# Design review: an antibody Fv against a DUF2642 domain-containing protein

Target, a DUF2642 domain-containing protein from Acidobacteriota: MEVTRALAALQPLYGKGNIEIVTQGGHRVRGIVRSMKTTQALTTPSVKVERADGEIVKIPFSSITEIINHNPPA

Starting Fv: VH: QITLKESGPTLVKPTQTLTLTCTFSGFSLSTIGVFISWIRQPPGKALEWLALIWISGWTDNNPSLKSRLTVTKDTSKNQVVLTMTNMDPVDTATYYCARMLELIYDEYWGQGTLVTVSS VL: DIQMTQSPSSLSTSVGDRVTITCRASQGIHEFLAWYQQKPGKAPKLLIYEASNLYSGVASRFSGSGSGTDFTFTISSLQPEDVATYFCQQDYDLNWTFGQGTKLEIK

Modelled complex:
């Protein structure tokens, strides 16, 4: 997923649980959106997601194909 | 060049409402992923987060102060406004507005404004 | 609310010394901790984000480590311009909270 597009989709979900990120190859990560912090020069743009077991998973934006919000509508 | 500046009264009487304006330049609140936070620091004490406002207009407030706080934006003027009701001498602090670190957006703080609450 | 407790409250050492400051969270916060420097009359400056990442433009003598509840901030060789108050902040959960600070002075 393109960086600006991924950021726009993930920013409103910051701190929310029941968010599922689908990656290339059909892999799925479900949890709480925790961080997208980086510096311009040093790292691949990524999101950190906390799974229910407490594991933090770092997902490159480039690998994201879909972002699913499983929460009820506001 | 990115700047933020807090403006408003420096002296407020107990029970009055404080209104502070954060005026910024070099970026727009319409930029995706940008948000503005309000933080205060009583003299000689720890920083306390007050509130933030997102591009969407959605706000989050410090739960201990949420009944007293309102944050609004005027995107066309590059301004964010903090309103805090029922001021008390314990609210004496330096008040900052800041653009906090997110992805590719560097962190910037205003210089701060000291607000004194006294009779 | 997540409480952040720093140690020591103040520290006086010599130029060139290694400085270590610790921060403890009242619950697990993974790596979601920042370190700030604040000089008198000035706004805070971000040094370290997400426990160990050096912020853009920050000198390499500054570093951070830790995860969970226990975090360490280090200045490898103290310089005169490092005289300031240092504090941690958790950004794991709202309400975002700050440590009380460590005042660093030079002997």
């Amino acid at each position: 997923m393109e960086v600006t597009r991924a950021l726009a989709a993930l920013q409103p979900l910051y701190g929310k649980g029941n968010i599922e990120i689908v990656t290339q190859g059909g892999h799925r990560v479900r949890g709480i959106v925790r961080s997208m912090k980086t510096t311009q020069a040093l790292t691949t743009p990524s999101v950190k997601v906390e799974r229910a077991d407490g594991e933090i998973v770092k997902i490159p934006f480039s690998s994201i194909t879909e972002i699913i919000n499983h929460n009820p509508p506001a | 060049q990115i700047t933020l500046k807090e403006s408003g009264p420096t002296l407020v009487k107990p029970t009055q409402t404080l209104t502070l304006t954060c005026t910024f330049s070099g970026f727009s609140l319409s930029t995706i992923g940008v948000f503005i936070s309000w933080i205060r620091q009583p003299p000689g004490k720890a920083l306390e987060w007050l509130a933030l406002i997102w591009i969407s207009g959605w706000t989050d407030n410090n739960p201990s102060l949420k009944s007293r706080l309102t944050v609004t934006k005027d995107t066309s003027k590059n301004q964010v406004v903090l309103t805090m009701t029922n001021m008390d001498p314990v609210d004496t602090a330096t008040y900052y507005c800041a653009r906090m670190l997110e992805l590719i957006y560097d962190e910037y703080w205003g210089q701060g404004t000291l607000v004194t609450v006294s009779s | 609310d997540i409480q952040m407790t720093q140690s020591p409250s103040s520290l006086s050492t010599s130029v060139g010394d290694r400085v270590t400051i610790t921060c403890r969270a009242s619950q697990g916060i993974h790596e979601f901790l920042a370190w700030y420097q604040q000089k008198p009359g000035k706004a805070p400056k971000l040094l370290i984000y997400e426990a160990s990442n050096l912020y853009s433009g920050v000198a390499s003598r500054f570093s951070g480590s830790g995860s969970g509840t226990d975090f360490t901030f280090t200045i490898s060789s103290l310089q005169p311009e490092d005289v300031a108050t240092y504090f941690c902040q958790q950004d794991y959960d709202l309400n975002w909270t700050f440590g009380q600070g460590t005042k660093l002075e030079i002997k």

Structures and outcomes here are all predictions, and none was checked by experiment. Numbering is sequential along each chain, with antibody residues marked heavy or light.

The site spanned a helix carrying target L7, A8 and Q11, a loop around target K37, and strands bearing target R34, S35, K48, E50 and I56. The heavy chain covered the helix, the light chain covered the strands, and both reached the loop.

## Heavy I55→W and heavy W58→N

In CDR-H2, heavy I55 had no lasting contact and heavy W58 only grazed target K16. The mutant was a better predicted binder than the start and became the running best. Heavy W55 lay against target A8 and hydrogen-bonded to target Q11, while heavy N58 stayed free. Tryptophan's reach and ring NH may have helped, though the swaps were not tested separately.

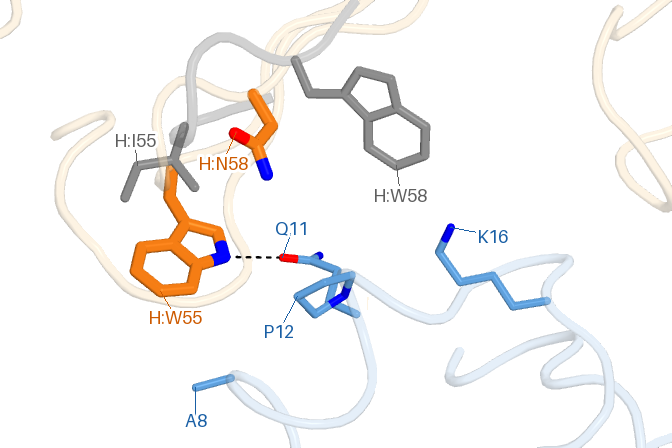
Heavy I55→W and W58→N, with old side chains in gray, new ones in orange, and target A8, Q11, P12 and K16 in blue. These views use one predicted model apiece and draw its polar contacts as dashes; the discussion ignores those that don't recur across predictions.

## Heavy W54→H and light Y92→E

Heavy W54 rested on target Q11 and Y14, while light Y92 in CDR-L3 packed and hydrogen-bonded with target R34 and E50. The pair gave a far poorer predicted binder, which could not be placed reliably. Both swaps removed aromatic surface, and the new glutamate may have been repelled by target E50.

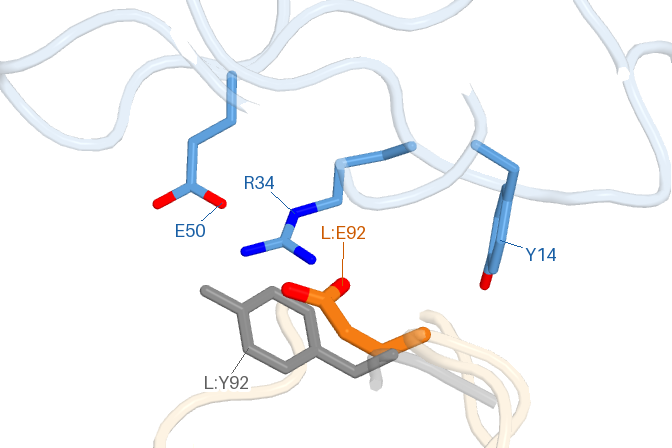
Light Y92→E beside target Y14, R34 and E50.

## Heavy I32→L and light D91→Q

Heavy I32 in CDR-H1 touched target T4, L7 and A8, and light D91 formed a salt bridge with target K37. This mutant was a much poorer predicted binder than the running best. Leucine missed target A8, glutamine lost the salt bridge, and the hydrogen bonds around target Q11 rearranged. Either altered branching or lost charge could have been responsible.

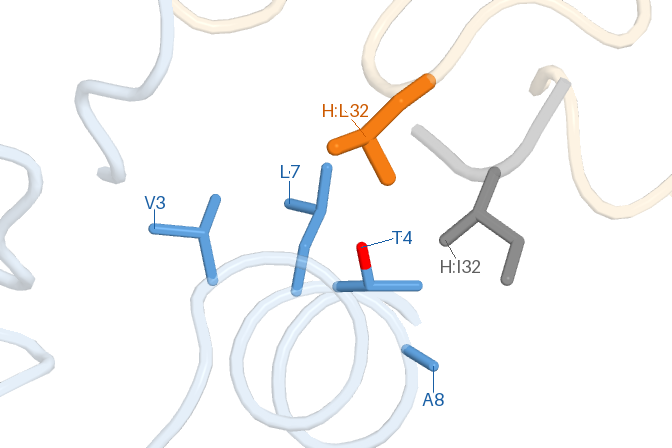
Heavy I32→L beside target V3, T4, L7 and A8.

## Heavy W55→T, heavy E102→V and light E50→W

Heavy W55 contacted target A8 and Q11, and heavy E102 in CDR-H3 hydrogen-bonded to target Q11 and Y14. Light E50 hydrogen-bonded to target S35, touched target K37 and paired with target K48. The result was a far poorer predicted binder with no dependable placement, plausibly because polar partners were removed from helix and strands at once.

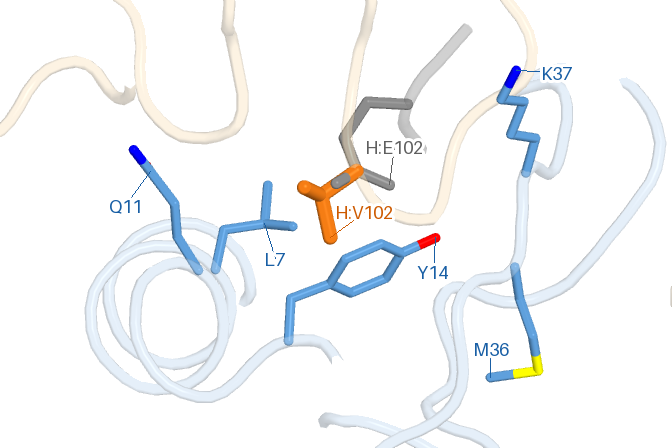
Heavy E102→V among target L7, Q11, Y14, M36 and K37.

## Heavy L103→T and light Y92→E

Heavy L103 in CDR-H3 nestled against target L7, P45 and F61, with backbone hydrogen bonds to target M36 and T38. Light Y92 engaged target R34 and E50. Swapping both made a much poorer predicted binder of uncertain orientation. Threonine was probably too short and polar for that hydrophobic patch, although light Y92→E may have sufficed to cause the loss.

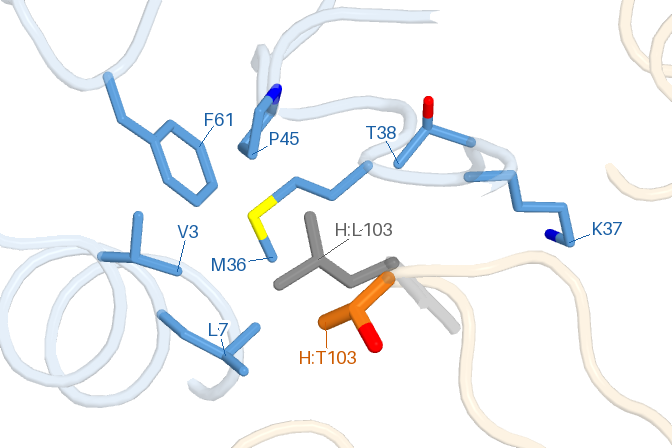
Heavy L103→T, overlaid on the earlier design's pose, near target L7, P45 and F61.

## Heavy L103→T, light H30→R and light E50→Y

Heavy L103 occupied the hydrophobic patch, and light E50 paired with target K48. Light H30 in CDR-L1 hydrogen-bonded to target E50 and touched target G54 and I56. This was a far poorer predicted binder, without a trustworthy modelled complex. Losing a nonpolar anchor together with a salt bridge was a likely cause.

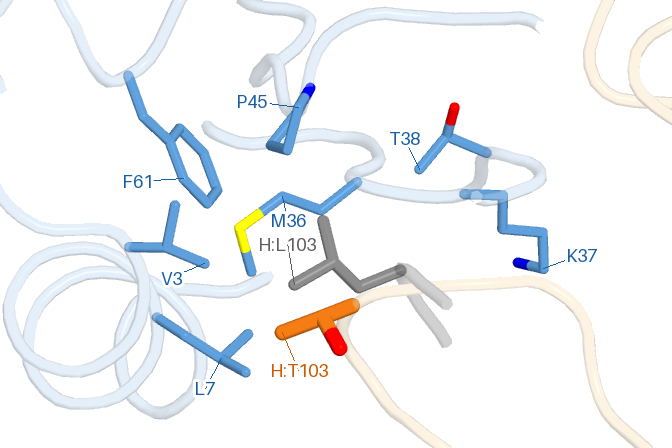
Heavy L103→T on the earlier design's pose, with target L7, M36, T38, P45 and F61.

## Light H30→N and light E50→F

Light H30 met target E50, G54 and I56, while light E50 in CDR-L2 met target S35, K37 and K48. The mutant proved a much poorer predicted binder, and its position was unresolved. Suspicion fell on phenylalanine, which can neither hydrogen-bond to the serine nor offset the lysines' charge as glutamate does.

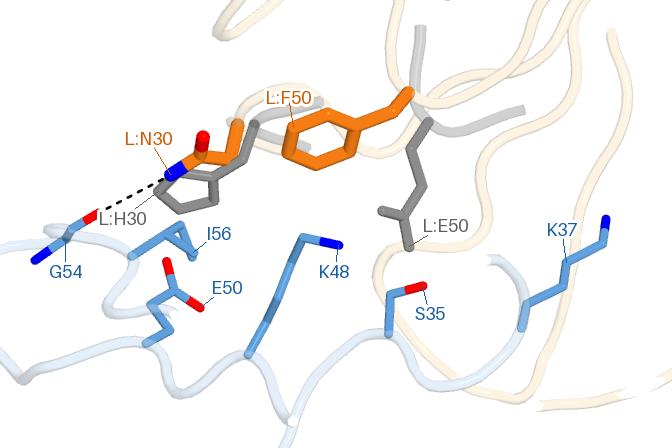
Light H30→N and E50→F with target S35, K37, K48, E50, G54 and I56.

## Heavy I104→L, light F32→G and light E50→V

Heavy I104 skimmed target T38 and Q40, light F32 covered target R34, S35, K48 and I56, and light E50 held its salt bridge. Together the swaps produced a far poorer predicted binder that lacked a credible placement. Removing both the ring and the acid probably left the target strands with little to hold.

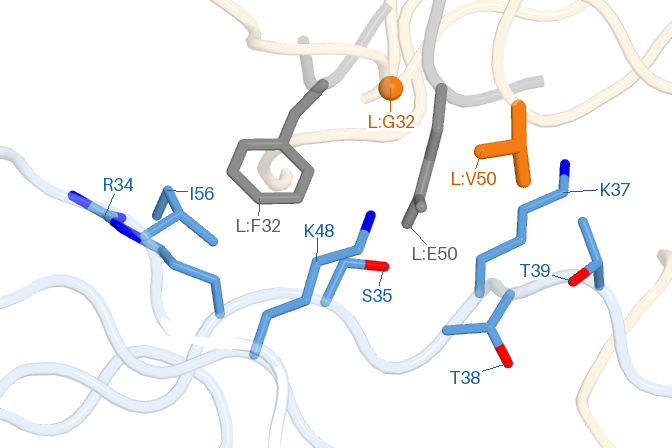
Light E50→V and F32→G near target R34, S35, K37, K48 and I56.

## Light E31→F, light Y49→W and light D93→E

Light E31 formed a salt bridge with target K48, the framework residue light Y49 touched target K37 and T39, and light D93 brushed target R34. A better predicted binder resulted, and all three swaps entered the running best. Light F31 packed against target K48 and I56, light W49 added target T38, and light E93 stayed peripheral. Contacts with target Q40 appeared elsewhere. Covering the isoleucine and the lysine's hydrocarbon stem may have repaid the lost salt bridge, but no swap was isolated.

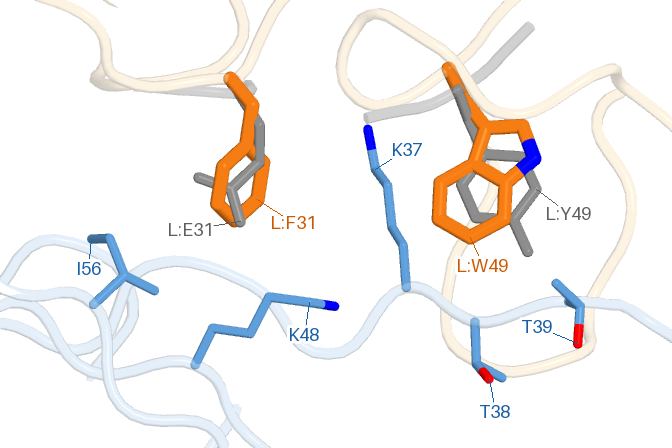
Light Y49→W and E31→F with target K37, T38, T39, K48 and I56.

## Heavy L103→I, heavy Y105→A and light W49→Y

Heavy L103 lay on target P45 and F61, heavy Y105 just reached target L7, and light W49 spanned target K37 to T39. Against the new running best, this was a poorer predicted binder. Isoleucine additionally packed against target L7, M36 and T38, but alanine made no stable contact, light Y49 kept only target T38, and contacts with target Q40 vanished. Those losses may have outweighed the extra packing.

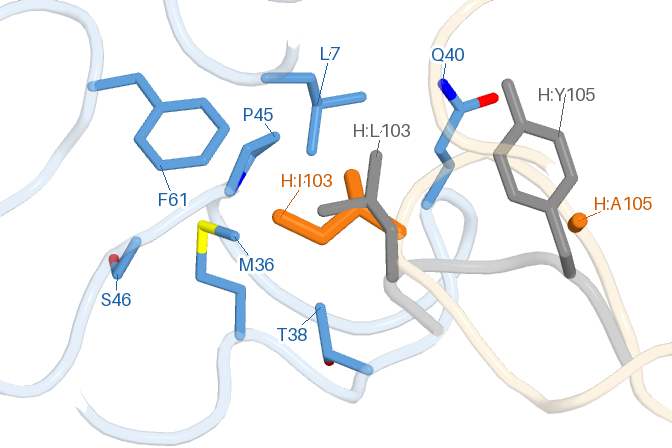
Heavy L103→I and Y105→A among target L7, M36, T38, Q40, P45 and F61.

## Heavy W54→Q, heavy L103→Q and light Y92→F

Heavy W54 leaned on target Q11, heavy L103 on target P45 and F61, and light Y92 on target R34 and E50. The mutant was a far poorer predicted binder. Heavy Q54 retained its contact, but heavy Q103 lost target F61, and light F92 touched target R34 without tyrosine's hydrogen bonds. An amide in the hydrophobic patch and the missing hydroxyl were both plausible costs.

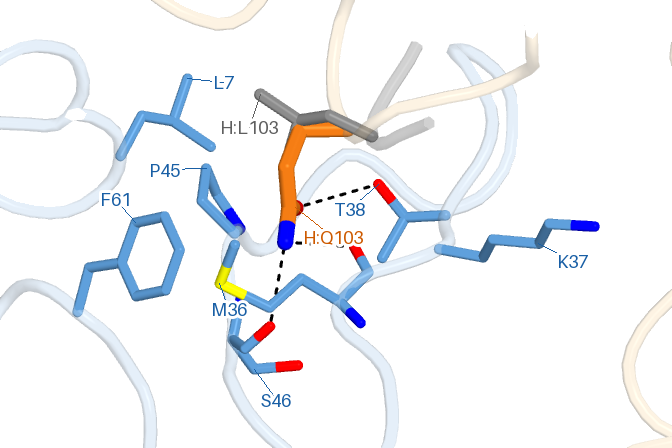
Heavy L103→Q near target L7, M36, T38, P45 and F61.

## Heavy L103→M and light W96→F

Besides its packing, heavy L103 shared a backbone hydrogen bond with target T38. Light W96 in CDR-L3 packed and hydrogen-bonded with target Y14. These swaps yielded a poorer predicted binder. Methionine reached target L7, M36, P45 and F61 but lost the backbone bond, and light F96 fell out of contact. Other light-chain contacts with target Y14 also went, suggesting that tryptophan had helped organize that corner.

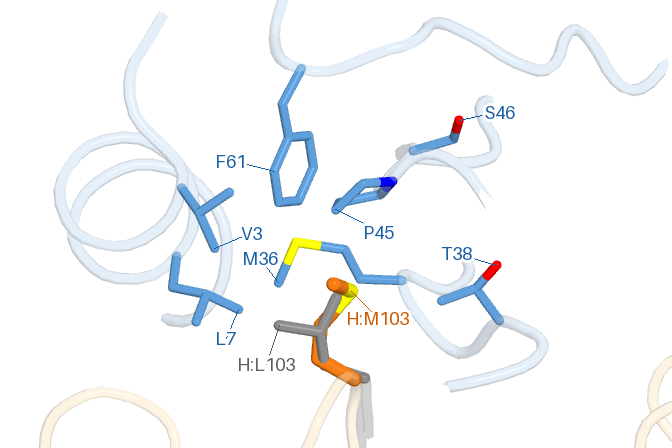
Heavy L103→M near target L7, M36, T38, P45 and F61.

## Heavy W55→T and light H30→A

Heavy W55 engaged target A8 and Q11, and light H30 engaged target E50, G54 and I56. Shortening both gave a poorer predicted binder. Threonine made no persistent contact and alanine kept only target I56, so lost reach and hydrogen bonding probably explained the decline.

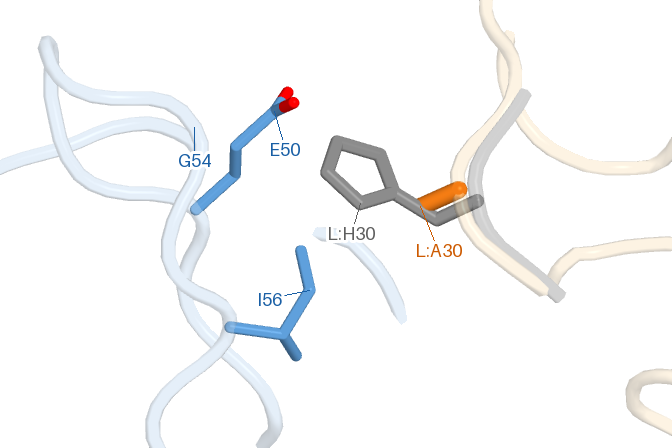
Light H30→A beside target E50, G54 and I56.

## Heavy E102→D and light F31→H

Heavy E102 hydrogen-bonded to target Q11, and light F31 covered target K48 and I56. The outcome was a much poorer predicted binder. Aspartate kept the hydrogen bond, while histidine bonded to target K48 but left target I56, and heavy L101 lost its packing with target K37. Reduced nonpolar cover may have mattered, but these modest changes did not explain so large a drop.

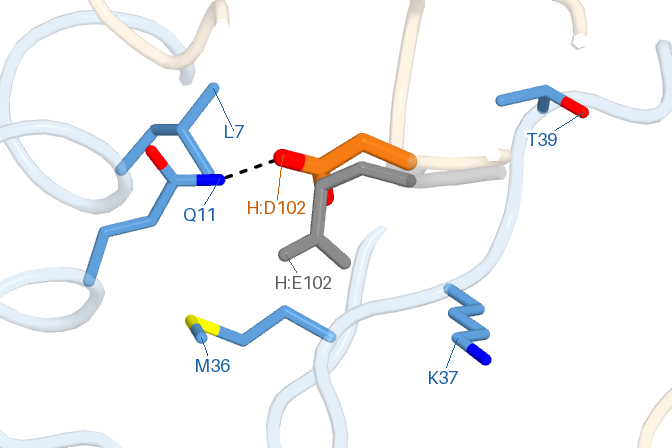
Heavy E102→D among target L7, Q11, M36, K37 and T39.

## Heavy E102→F, heavy I104→Q and light H30→N

Heavy E102 bonded to target Q11, heavy I104 skirted target T38 to Q40, and light H30 met target E50, G54 and I56. This mutant was a far poorer predicted binder. Phenylalanine packed against target L7, Q11, Y14 and M36, glutamine stayed marginal, and asparagine bonded to the backbone of target G54. The heavy chain lost contacts with target A8 and hydrogen bonds to target Q11, so the new ring may have disturbed the fit along the helix.

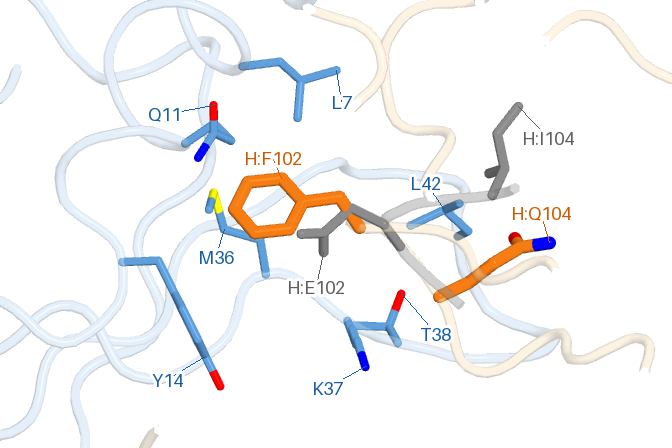
Heavy E102→F and I104→Q with target L7, Q11, Y14, M36, K37 and T38.

## Heavy W54→T, light H30→N and light W49→Y

Heavy W54 touched target Q11, light H30 hydrogen-bonded to target E50, and light W49 lay along target K37 to T39. The combination was a better predicted binder and was carried forward as the running best. Heavy T54 still touched target Q11, light N30 bonded to the backbone of target G54 and met target I56, and light Y49 kept target T39. Heavy E102 gained target L7. Smaller side chains may have eased the fit, though the contacts offered no clear explanation.

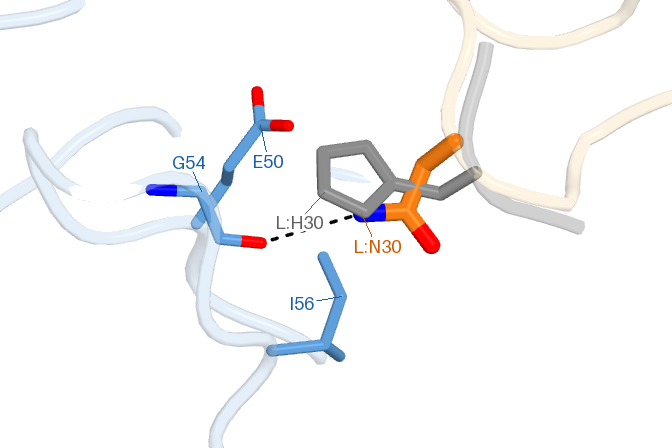
Light H30→N beside target E50, G54 and I56.

## Heavy T54→W, heavy E102→L and light N30→H

Heavy T54 met target Q11, and light N30 met target G54 and I56. Heavy E102 packed against target L7 and Q11, with a backbone hydrogen bond to target K37. A poorer predicted binder emerged. Tryptophan touched target Q11 and histidine regained its bond to target E50, while leucine contacted only target M36. The cost could have come from losing glutamate, reversing the earlier swaps, or both.

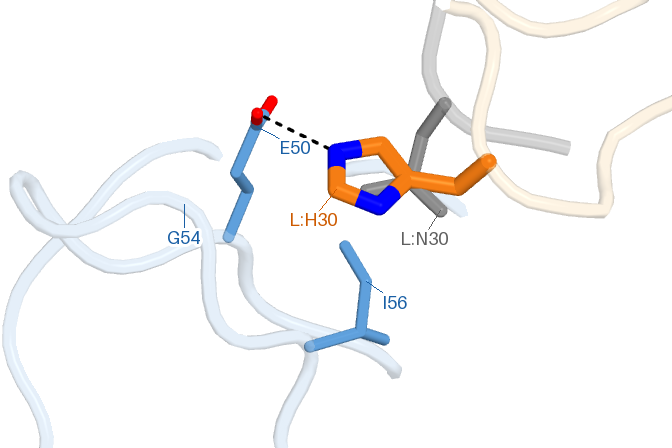
Light N30→H beside target E50, G54 and I56.

## Heavy F35→W, light Y49→T and light N53→Q

Heavy F35 grazed target K37, while light Y49 rested on target T39 and light N53 only brushed it. The mutant was a poorer predicted binder than the running best. Heavy W35 reached target Q11 and Y14, and light Q53 packed against target T39 as light T49 receded. The new contacts may not have compensated for removing the tyrosine ring.

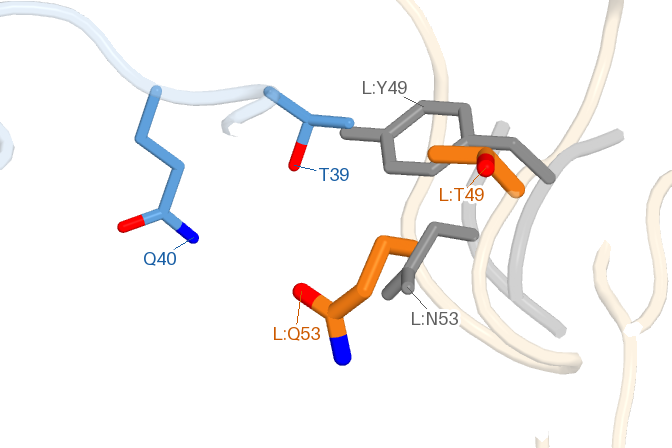
Light Y49→T and N53→Q beside target T39 and Q40.

## The final design and what the predictions favored

The best design overall came from the heavy W54→T, light H30→N and light W49→Y mutant: VH: QITLKESGPTLVKPTQTLTLTCTFSGFSLSTIGVFISWIRQPPGKALEWLALITWSGNTDNNPSLKSRLTVTKDTSKNQVVLTMTNMDPVDTATYYCARMLELIYDEYWGQGTLVTVSS VL: DIQMTQSPSSLSTSVGDRVTITCRASQGINFFLAWYQQKPGKAPKLLIYEASNLYSGVASRFSGSGSGTDFTFTISSLQPEDVATYFCQQDYELNWTFGQGTKLEIK

It was a far better predicted binder than the start, with a confidently modelled interface. It carried heavy W54→T, I55→W and W58→N, and light H30→N, E31→F and D93→E, with light 49 back at tyrosine. In this complex heavy W55 lay against target T4, and heavy N58 hydrogen-bonded to target Q11.

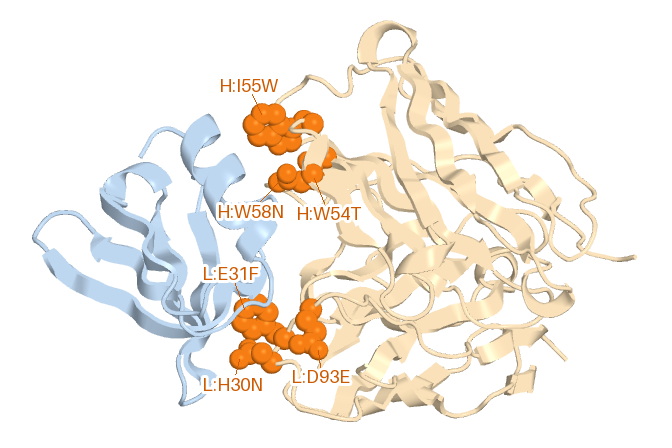
The final complex, with the target in pale blue, the binder in pale orange and side chains that differ from the start as orange spheres.

On the heavy chain, the predictions favored leucine at 103 against target L7, P45 and F61, and glutamate at 102 beside target Q11, with their backbones bonded to target T38 and K37. Along the helix they favored tryptophan at heavy 55, while threonine sufficed at heavy 54.

On the light chain, they favored phenylalanines at 31 and 32 over target K48 and I56, and glutamate at 50 to pair with that lysine. Light Y92 supplied a ring and hydroxyl for target R34 and E50, light D91 and W96 held target Y14, and an aromatic at light 49 covered target T39. Asparagine at light 30 suited the backbone of target G54.

Because every mutant combined swaps, these preferences remained inferences. The predictions argued most strongly against polar residues at heavy 103, hydrophobic or aromatic replacements for light E50, and replacing light Y92 or heavy E102. Extra packing was not favored in mutants that gave up established hydrogen bonds around CDR-H3 to obtain it.